# Antibody variants against the PX domain of human PI3K-C2β

The target is the PX domain of human phosphatidylinositol 4-phosphate 3-kinase C2 domain-containing subunit beta. The site is a largely helical surface where leucines and phenylalanines lie among charged and polar side chains. The binder is an antibody Fv.

Target sequence: GRISDVFLCRHEKIFHPNKGYIYVVKVMRENTHEATYIQRTFEEFQELHNKLRLLFPSSHLPSFPSRFVIGRSRGEAVAERRREELNGYIWHLIHAPPEVAECDLVYTFFHPLPRDE

Starting heavy and light chains: VH: QVQLVQSGAEVKKPGASVKVSCKASGYSFTADVIHWVRQAPGQGLEWMGYIIALWGNTNYHQNFKDRVTMTRDTSISTAYMELSRLRSDDTAVYYCARENFAGFHDGYSMPWGQGTTVTVSS VL: DIVMSQSPSSLSASVGDRVTITCKSSQSISDLFGTGQYLAWYQQKPGKSPKLLIYWASNRASGVPDRFSGSGSGTDFTLTISSLQPEDFATYYCQQGMLVLTFGQGTKLEIK

Folding the sequences together gives this model.
């Protein structure tokens, strides 16, 4: 079904395959009353935005969070700031015009995978 | 797992058109970018353009814009490439290839069809 | 328009040799964030369709032996075969981009 709401719930520290953070996203859809939860890294959000710019070179995409962080970029404070900024980004993305919000790239990004368990 | 099966070889006269098909299986057709790439005998790979299966949007290389049409039929998971006003230097093997552009979770992949030989001769 | 130039155009090598093929782009091909290089390497044997070996400069595609490795950034990219096997004699192509693709002219690897 169509995505009706998204919420980036939290960051979680991971150690495999590499040390870093993942972001847990709650995804609500119109045709079900149950949410699905997915896990994506900051790099996966970056890839999403880059691909969206390839498909939609116009300026109608939401602004992507700052990619530069002073000092070491792997701290918990950075992860929490990224969580907040990415939460805003994905909200604006799903509320963009339908050609963007409902494109195959966005649908696939929010689709649950076995690894999201 | 993803398989792309193309239509059979064709022999055409100059000035004719050819339409090559590419049937996908083993993955959702609507989630794909389908590329068409040709290769003349003894030559390299030449990108012709793409079609986005879900939306039907196309982007053609400048060299083919005036003569190529790419379409798809989502109900049978099949993409088509039609090249018109054929000339002898269009003799080539024509490939379809699927780019998993939307795929974040499976890594990048680009499976190719087996190729369709098109010969243009008088 | 981006031009991809491969070198050498052909080479002869023996089983067990280390082989290096280079690919140079006319413009830097880094993505928006500078984190990825949209460059791929393909192998093609006579009468067969191309097979993806390396994507995003350095990632091996599924099922590709670890003797194949890719490296490079910006304008200069390299495919290395660490110990050549009989089945590796083929033509190799680099390819730049996603959605809009540009191929290099190819490098033919022949048995010596």
């Amino acid at each position: 079904g169509r995505i009706s709401d998204v919420f980036l719930c939290r960051h979680e520290k991971i150690f495999h395959p590499n040390k870093g953070y993942i972001y847990v996203v709650k995804v609500m859809r119109e045709n079900t009353h149950e949410a699905t939860y997915i896990q994506r890294t900051f790099e996966e959000f970056q890839e999403l935005h880059n691909k969206l710019r390839l498909l939609f070179p116009s300026s109608h995409l939401p602004s992507f969070p700052s990619r530069f962080v002073i000092g070491r970029s792997r701290g918990e404070a950075v992860a929490e700031r990224r969580r907040e900024e990415l939460n805003g980004y994905i909200w604006h993305l799903i509320h963009a015009p339908p050609e963007v919000a409902e494109c195959d790239l966005v649908y696939t990004f929010f689709h649950p995978l076995p690894r999201d368990e | 797992q993803v398989q792309l099966v193309q239509s059979g070889a064709e022999v055409k006269k100059p000035g004719a058109s050819v339409k090559v098909s590419c049937k996908a299986s083993g993955y959702s057709f609507t989630a794909d970018v389908i590329h068409w790439v040709r290769q003349a005998p003894g030559q390299g790979l030449e990108w012709m353009g793409y079609i986005i299966a879900l939306w039907g949007n196309t982007n053609y290389h400048q060299n083919f814009k005036d003569r190529v049409t790419m379409t798809r039929d989502t109900s049978i998971s099949t993409a088509y490439m039609e090249l018109s006003r054929l000339r002898s230097d269009d003799t080539a093997v024509y490939y379809c290839a699927r780019e998993n552009f939307a795929g974040f979770h499976d890594g990048y992949s680009m499976p190719w069809g087996q190729g369709t030989t098109v010969t243009v001769s008088s | 328009d981006i031009v991809m130039s491969q070198s050498p155009s052909s080479l002869s090598a023996s089983v067990g040799d280390r082989v290096t093929i280079t690919c140079k782009s006319s413009q830097s091909i880094s993505d928006l964030f500078g984190t990825g290089q949209y460059l791929a390497w393909y192998q093609q044997k006579p009468g067969k369709s191309p097979k993806l070996l390396i994507y995003w400069a350095s990632n091996r595609a599924s099922g590709v032996p670890d003797r194949f490795s890719g490296s490079g950034s910006g304008t200069d990219f390299t495919l290395t075969i660490s110990s050549l096997q009989p089945e590796d004699f083929a033509t190799y192509y680099c390819q730049q981009g996603m959605l809009v693709l540009t191929f290099g002219q190819g490098t033919k690897l022949e048995i010596k």

Numbering runs sequentially along each chain and follows no antibody scheme. Every structure and outcome here reflects how a prediction model sees the interface, and none comes from an experiment.

In the starting design, heavy Phe101 and Phe104 of CDR-H3 lie around target Lys51 and Leu105, while CDR-L1 covers the area near target Asn50. Each mutant is made from, and compared with, the best design so far, called the baseline.

## 1. Heavy Ala31→Tyr / light Phe33→Asp

Heavy Ala31, in CDR-H1, only grazes target Asp104, whereas light Phe33, in CDR-L1, rests against target Gln46, His49, Asn50, Phe64 and Arg67. The pair is computed to be strongly unfavorable, and the start remains the baseline. No reliable pose emerges. Trading a well-packed ring for a charge may be costly, but the two changes cannot be separated.

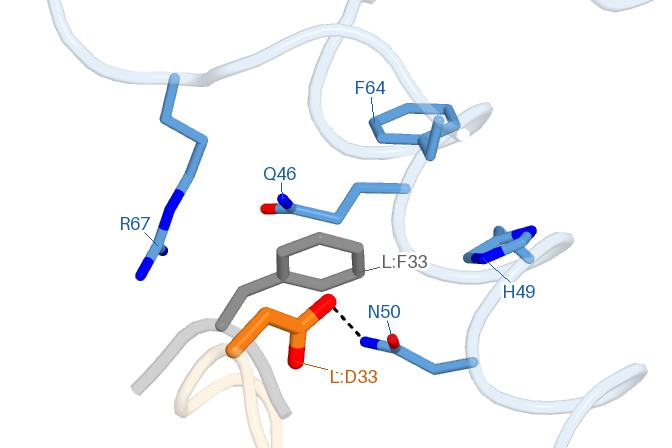
Light Phe33→Asp, with the old side chain gray, the new one orange, and target Gln46, His49, Asn50, Phe64 and Arg67 blue. In every panel, a dashed line is a polar contact in that particular model; the text goes by what most predictions agree on, which may be fewer bonds.

## 2. Heavy Ala31→Tyr / heavy Phe101→Leu

The same tyrosine now accompanies a change at heavy Phe101, which contacts target Lys51, Leu54, Leu55 and Leu105 and hydrogen-bonds to that lysine through its backbone. The predicted effect is large and negative. The antibody cannot be placed with confidence, so there are no contacts to explain why.

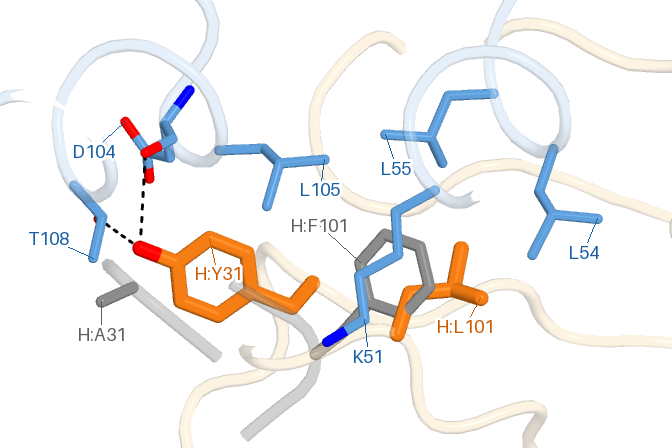
Heavy Phe101→Leu and Ala31→Tyr with target Lys51, Leu54, Leu55, Asp104, Leu105 and Thr108.

## 3. Heavy Ala31→Tyr / heavy Phe101→Leu / light Phe33→Asp

Combining all three changes replaces the rings beside target Asn50 and Lys51 together. This mutant is far inferior by the score and again has no dependable pose. Neither pair is rescued by the third change.

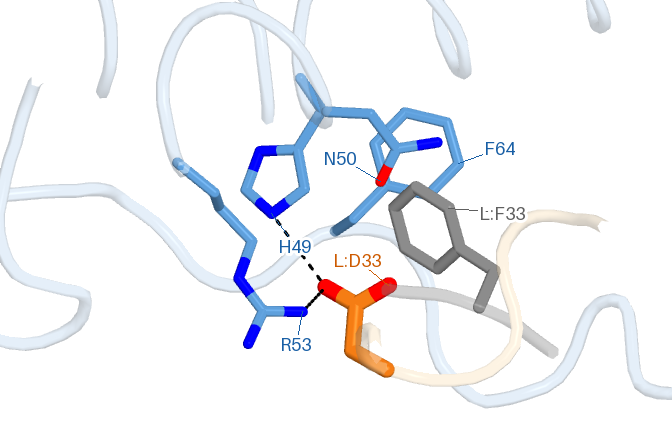
Light Phe33→Asp near target His49, Asn50, Arg53 and Phe64, with the old binder laid onto the new pose.

## 4. Heavy His105→Ala / light Phe33→Asp / light Leu99→Pro

Heavy His105, in CDR-H3, touches target Leu113, and light Leu99, in CDR-L3, meets target Leu54 and Leu55. Changing them along with light Phe33 is heavily disfavored by the calculation. The pose is uncertain, perhaps because packing is disturbed in three loops at once.

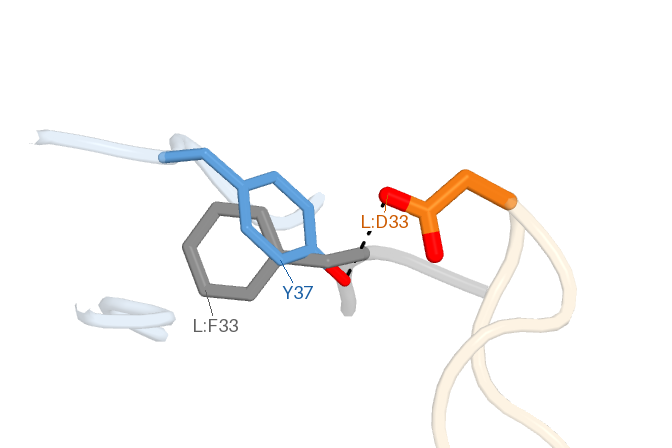
Light Phe33→Asp and target Tyr37, with the old binder superposed on the new pose.

## 5. Heavy Ala31→Tyr / heavy Trp55→Asn / heavy Ala102→Leu

Heavy Trp55, in CDR-H2, leans on target Cys103. Both alanines only brush target Asp104, and heavy Ala102, in CDR-H3, also skims target Leu105 and Thr108. The set is computed to be strongly favorable and becomes the baseline.

The pose shifts. Heavy Tyr31 lies against target Leu55 and Asp104 and hydrogen-bonds to the latter's backbone. Heavy Asn55 bonds to the backbone of target Leu54 and Leu55, and heavy Leu102 covers target Asp104 and Leu105. Heavy Ile52 and Leu54 also join the interface, while CDR-L1 gives up contacts with target Gln46, His49 and Arg53. Probably the larger side chains fill space the alanines leave empty, and the small amide reaches backbone more readily than tryptophan, though no one change can claim the gain.

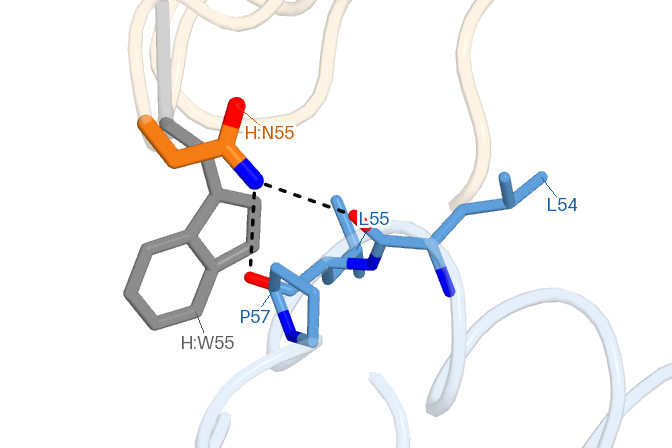
Heavy Trp55→Asn beside target Leu54, Leu55 and Pro57, with the old binder laid onto the new pose.

## 6. Heavy Tyr31→Val

Heavy Tyr31 supplies both packing on target Leu55 and Asp104 and a hydrogen bond. Valine is expected to hurt, so tyrosine stays. The shorter side chain scarcely reaches target Asp104, the pose moves, and heavy Ile52 and Leu54 lose their hydrophobic contacts. This suggests that the tyrosine also helps hold CDR-H2 in place.

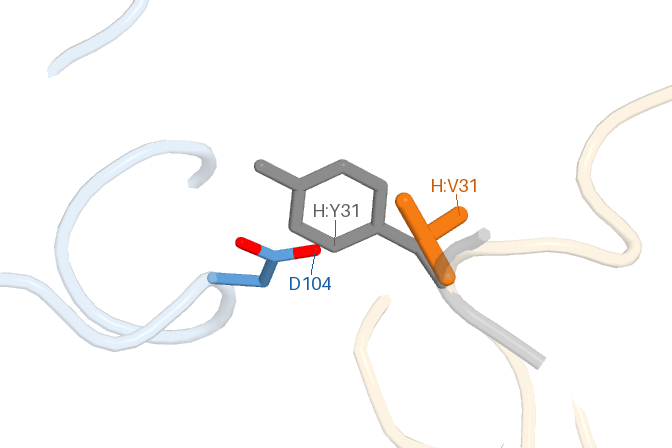
Heavy Tyr31→Val and target Asp104, with the old binder overlaid on the new pose.

## 7. Heavy Phe101→Leu

In this baseline, heavy Phe101 sits on target Lys51, Leu54 and Leu55, its backbone bonded to the lysine. The predicted effect of leucine is positive, and it is carried forward. The contacts stay the same and so do not explain the gain, although a smaller side chain may fit the shifted pose more easily. Context evidently matters, since mutant 2 also has heavy Tyr31 and Leu101 but lacks heavy Asn55 and Leu102.

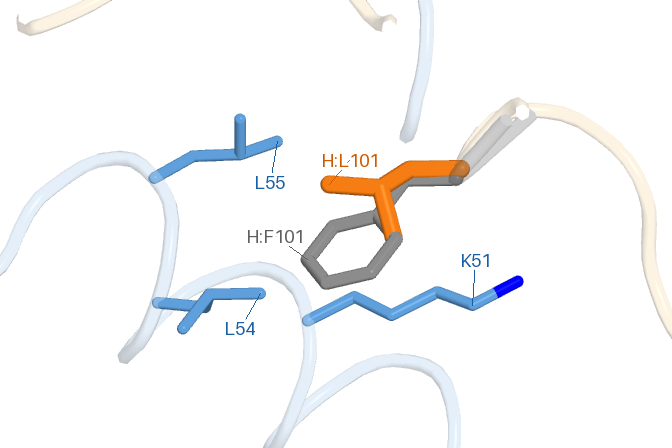
Heavy Phe101→Leu with target Lys51, Leu54 and Leu55.

## 8. Heavy Tyr31→Ile / heavy Asn57→Val / heavy Gly103→Gln

Heavy Tyr31 bridges target Leu55 and Asp104, heavy Asn57 in CDR-H2 grazes target Pro57, and the backbone of heavy Gly103 in CDR-H3 bonds to target Lys51. The calculation strongly disfavors this mutant.

Isoleucine makes no lasting contact, valine remains marginal, and the glycine's hydrogen bond disappears, as do several CDR-L1 contacts. Losing the tyrosine probably contributes, and the loop may also need glycine's backbone freedom to reach the lysine.

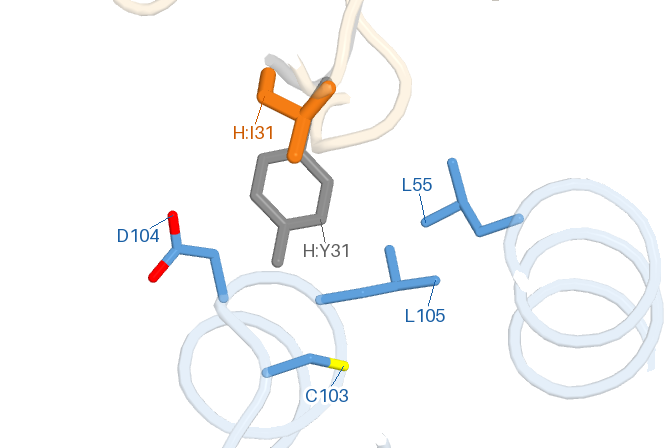
Heavy Tyr31→Ile with target Leu55, Cys103, Asp104 and Leu105.

## 9. Light Phe33→Asp / light Met98→Phe

Light Phe33 now lies on target Glu47, Asn50 and Lys51, with a backbone-to-backbone bond to the glutamate. Light Met98, in CDR-L3, has no consistent partner. The mutant is about level by the score, and the baseline stands.

The aspartate hardly touches target Asn50, but light Phe98 reaches target Lys51 and Leu54, and light Trp56 meets target Glu47. Either these contacts compensate, or the ring at light 33 matters little in this pose.

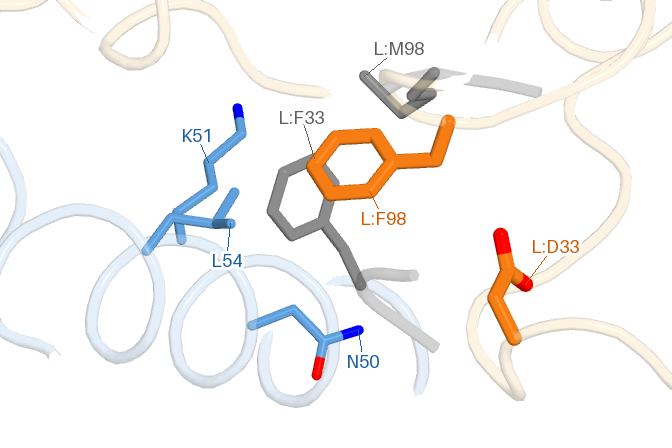
Light Phe33→Asp and Met98→Phe near target Asn50, Lys51 and Leu54, with the old binder laid onto the new pose.

## 10. Heavy Phe104→Asp

Heavy Phe104 nestles among target Glu47, Leu48, Lys51, Leu105 and Phe109, as it does in the starting design. Aspartate is expected to hurt badly. It keeps no stable contact, the pose shifts, and heavy Gly103 loses its bond to target Lys51. A short carboxylate is presumably a poor match for a largely nonpolar patch edged by a glutamate, even with a lysine nearby.

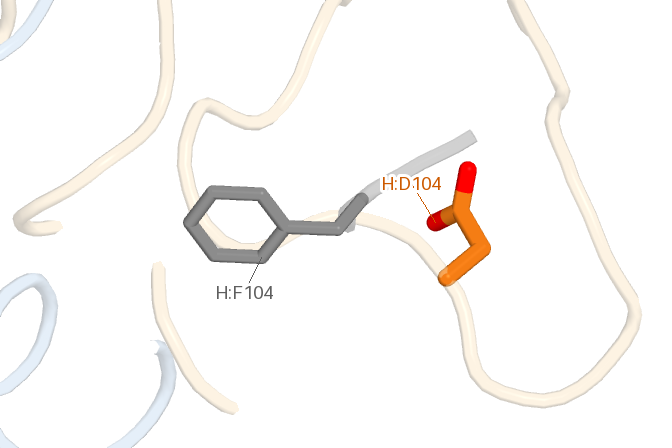
Heavy Phe104→Asp, with the old binder superposed on the new pose and no target residue near enough to draw.

## 11. Light Met98→Phe

Light Met98, which has no steady hold on the target, now changes alone. The effect is computed to be probably unfavorable, and methionine is retained. The ring contacts target Glu47, Asn50 and Lys51, while light Phe33 loses the first two and light Leu32 loses its backbone bond to target Asn50. The two rings may compete for one surface, which would fit the neutral result of mutant 9, where only one is present.

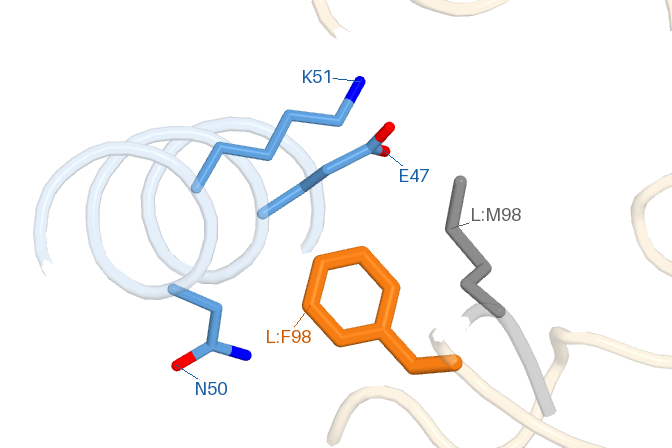
Light Met98→Phe beside target Glu47, Asn50 and Lys51, with the old binder overlaid on the new pose.

## 12. Heavy Tyr31→His / light Leu32→Thr

Both old residues make hydrogen bonds: heavy Tyr31 to the backbone of target Asp104, and light Leu32 through its own backbone to target Asn50. The mutant is inferior by the score.

Histidine lies against target Leu55, Asp104 and Leu105 without the tyrosine's bond, and threonine only brushes target Asn50. A ring alone may be insufficient at heavy 31, though the light-chain change could share the cost.

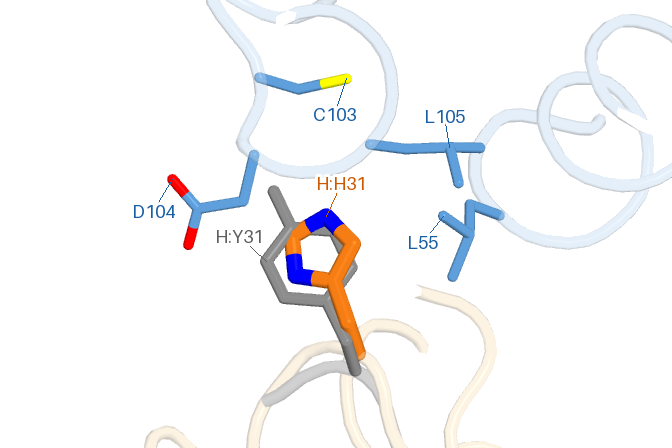
Heavy Tyr31→His with target Leu55, Cys103, Asp104 and Leu105.

## 13. Light Phe33→Asp / light Leu99→Pro

Light Phe33 covers target Glu47, Asn50 and Lys51, and light Leu99 touches target Leu54. The predicted effect is roughly neutral, and neither change is kept.

Proline preserves the leucine contact, the aspartate just grazes target Arg67, and CDR-H3 gains contacts with target Thr108 and Glu47. Together with mutant 9, this suggests that the interface can now spare light Phe33.

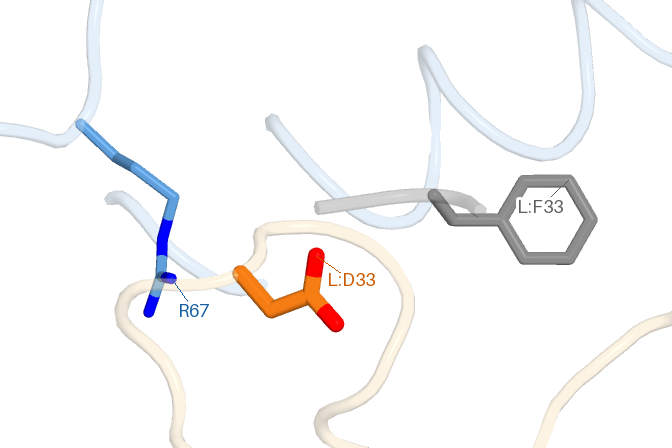
Light Phe33→Asp and target Arg67, with the old binder laid onto the new pose.

## 14. Light Gly34→Tyr

Light Gly34, in CDR-L1, makes only glancing contact with target Glu43, Gln46 and Asn50. The calculation shows no real preference, so glycine stays. Tyrosine settles on target Gln46 and Arg67 and hydrogen-bonds to the arginine, but light Leu32 and Phe33 lose contacts. The loop seems to exchange one set of interactions for another of similar worth.

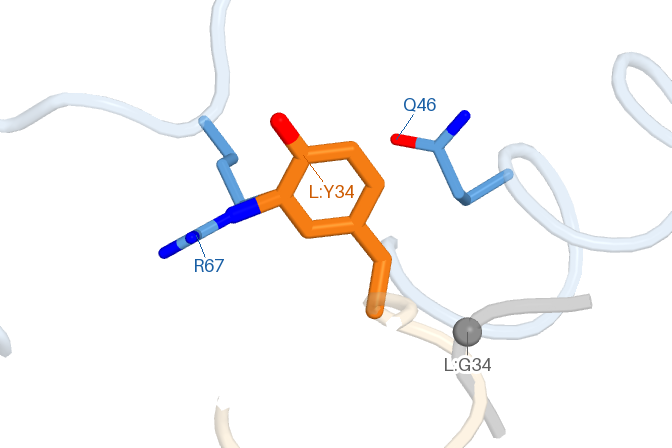
Light Gly34→Tyr with target Gln46 and Arg67.

## 15. Heavy Ser109→Asp / heavy Met110→Phe

These residues lie toward the end of CDR-H3, and neither engages the target consistently. The pair is slightly favored by the calculation and enters the baseline. The new side chains have no steady target partners either, so contacts do not account for the gain. An indirect effect on the loop's shape is possible.

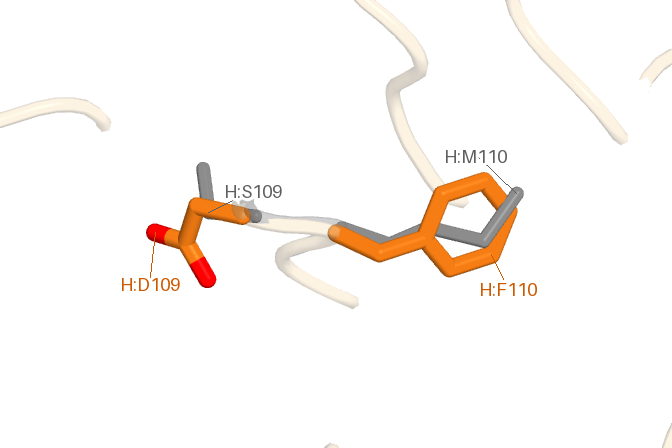
Heavy Ser109→Asp and Met110→Phe, with no target residue near enough to draw.

## 16. Heavy Tyr31→Asp / heavy Asn55→Phe / light Thr35→Asn

Heavy Tyr31 and Asn55 bond to the target backbone, the former at Asp104 and the latter at Leu54 and Leu55. Light Thr35, in CDR-L1, rests on target Glu47. The predicted effect is strongly negative.

The antibody adopts a different pose, with heavy Phe55 on target Tyr107 and His111. Heavy Asp31 merely skims target Leu113 and Pro114, as light Asn35 does target Asn50. Removing both backbone anchors plausibly releases the earlier pose, and an aspartate may also be repelled by target Asp104.

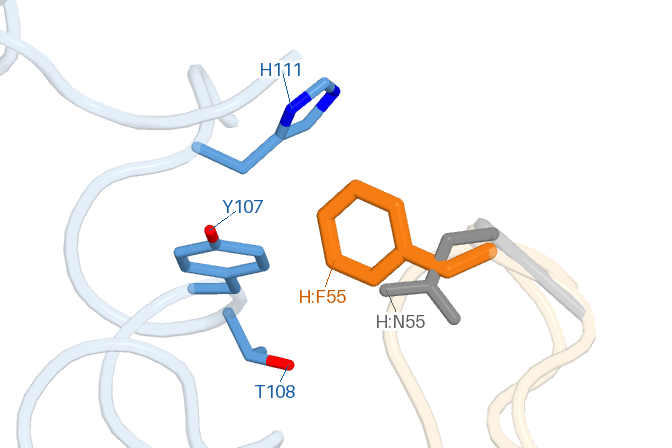
Heavy Asn55→Phe near target Tyr107, Thr108 and His111, with the old binder superposed on the new pose.

## 17. Heavy Leu54→Met / heavy Asn55→Leu / light Gly34→Phe

Heavy Leu54 contacts target Leu55 and Phe56, heavy Asn55 bonds to the adjacent target backbone, and light Gly34 lightly touches target Glu43, Gln46 and Asn50. The combination is computed to be unfavorable and is not retained.

Methionine keeps target Leu55 but loses Phe56. The new leucine meets target Leu55 and Pro57 without hydrogen bonds, and the phenylalanine lies on target Glu43, Glu44 and Glu47. Added nonpolar bulk apparently fails to replace the asparagine's bonds, although any of the changes could contribute.

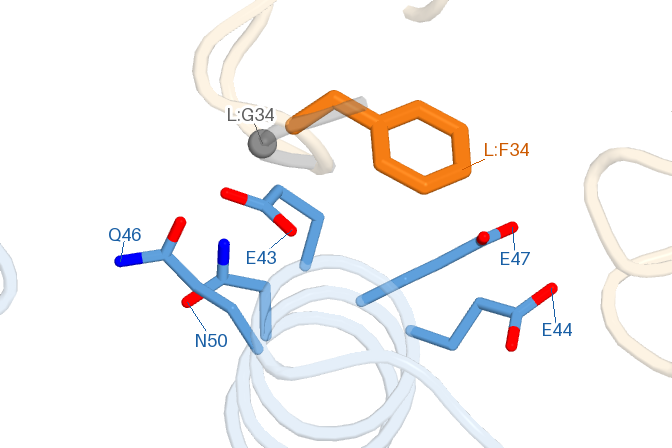
Light Gly34→Phe with target Glu43, Glu44, Gln46, Glu47 and Asn50.

## The resulting design and the target's preferences

The best design overall is mutant 15, which is far superior to the start by the score. It carries heavy Ala31→Tyr / Trp55→Asn / Phe101→Leu / Ala102→Leu / Ser109→Asp / Met110→Phe, with the light chain unchanged.

Final sequences: VH: QVQLVQSGAEVKKPGASVKVSCKASGYSFTYDVIHWVRQAPGQGLEWMGYIIALNGNTNYHQNFKDRVTMTRDTSISTAYMELSRLRSDDTAVYYCARENLLGFHDGYDFPWGQGTTVTVSS VL: DIVMSQSPSSLSASVGDRVTITCKSSQSISDLFGTGQYLAWYQQKPGKSPKLLIYWASNRASGVPDRFSGSGSGTDFTLTISSLQPEDFATYYCQQGMLVLTFGQGTKLEIK

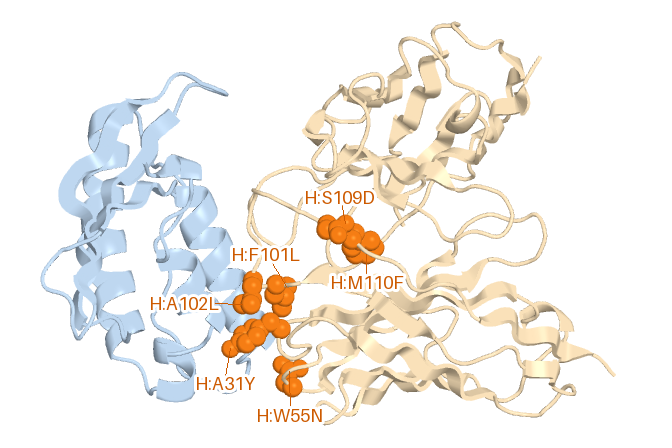
The whole final complex, with the target pale blue, the binder pale orange and side chains that differ from the start as orange spheres.

The predictions favor a hydrophobic CDR-H3 core. Heavy Phe104 lies against target Leu48, Leu105 and Phe109, and heavy Leu102 against target Asp104 and Leu105. In this pose, leucine is preferred to phenylalanine at heavy 101, and the backbones of heavy Leu101 and Gly103 hold target Lys51.

Around that core, they favor side chains that hydrogen-bond to the target's backbone: tyrosine at heavy 31 and, on the evidence of combined changes only, asparagine at heavy 55. Heavy Ile52 and Leu54 add nonpolar packing along target Leu54 to Phe56.

With that heavy-chain arrangement in place, the light chain tolerates several changes, but extra rings at light 34 or 98 bring no predicted gain. The calculations argue against aspartate at heavy 104 and smaller side chains at heavy 31 and, less directly, against hydrophobic replacements for heavy Asn55 or added bulk at heavy Gly103.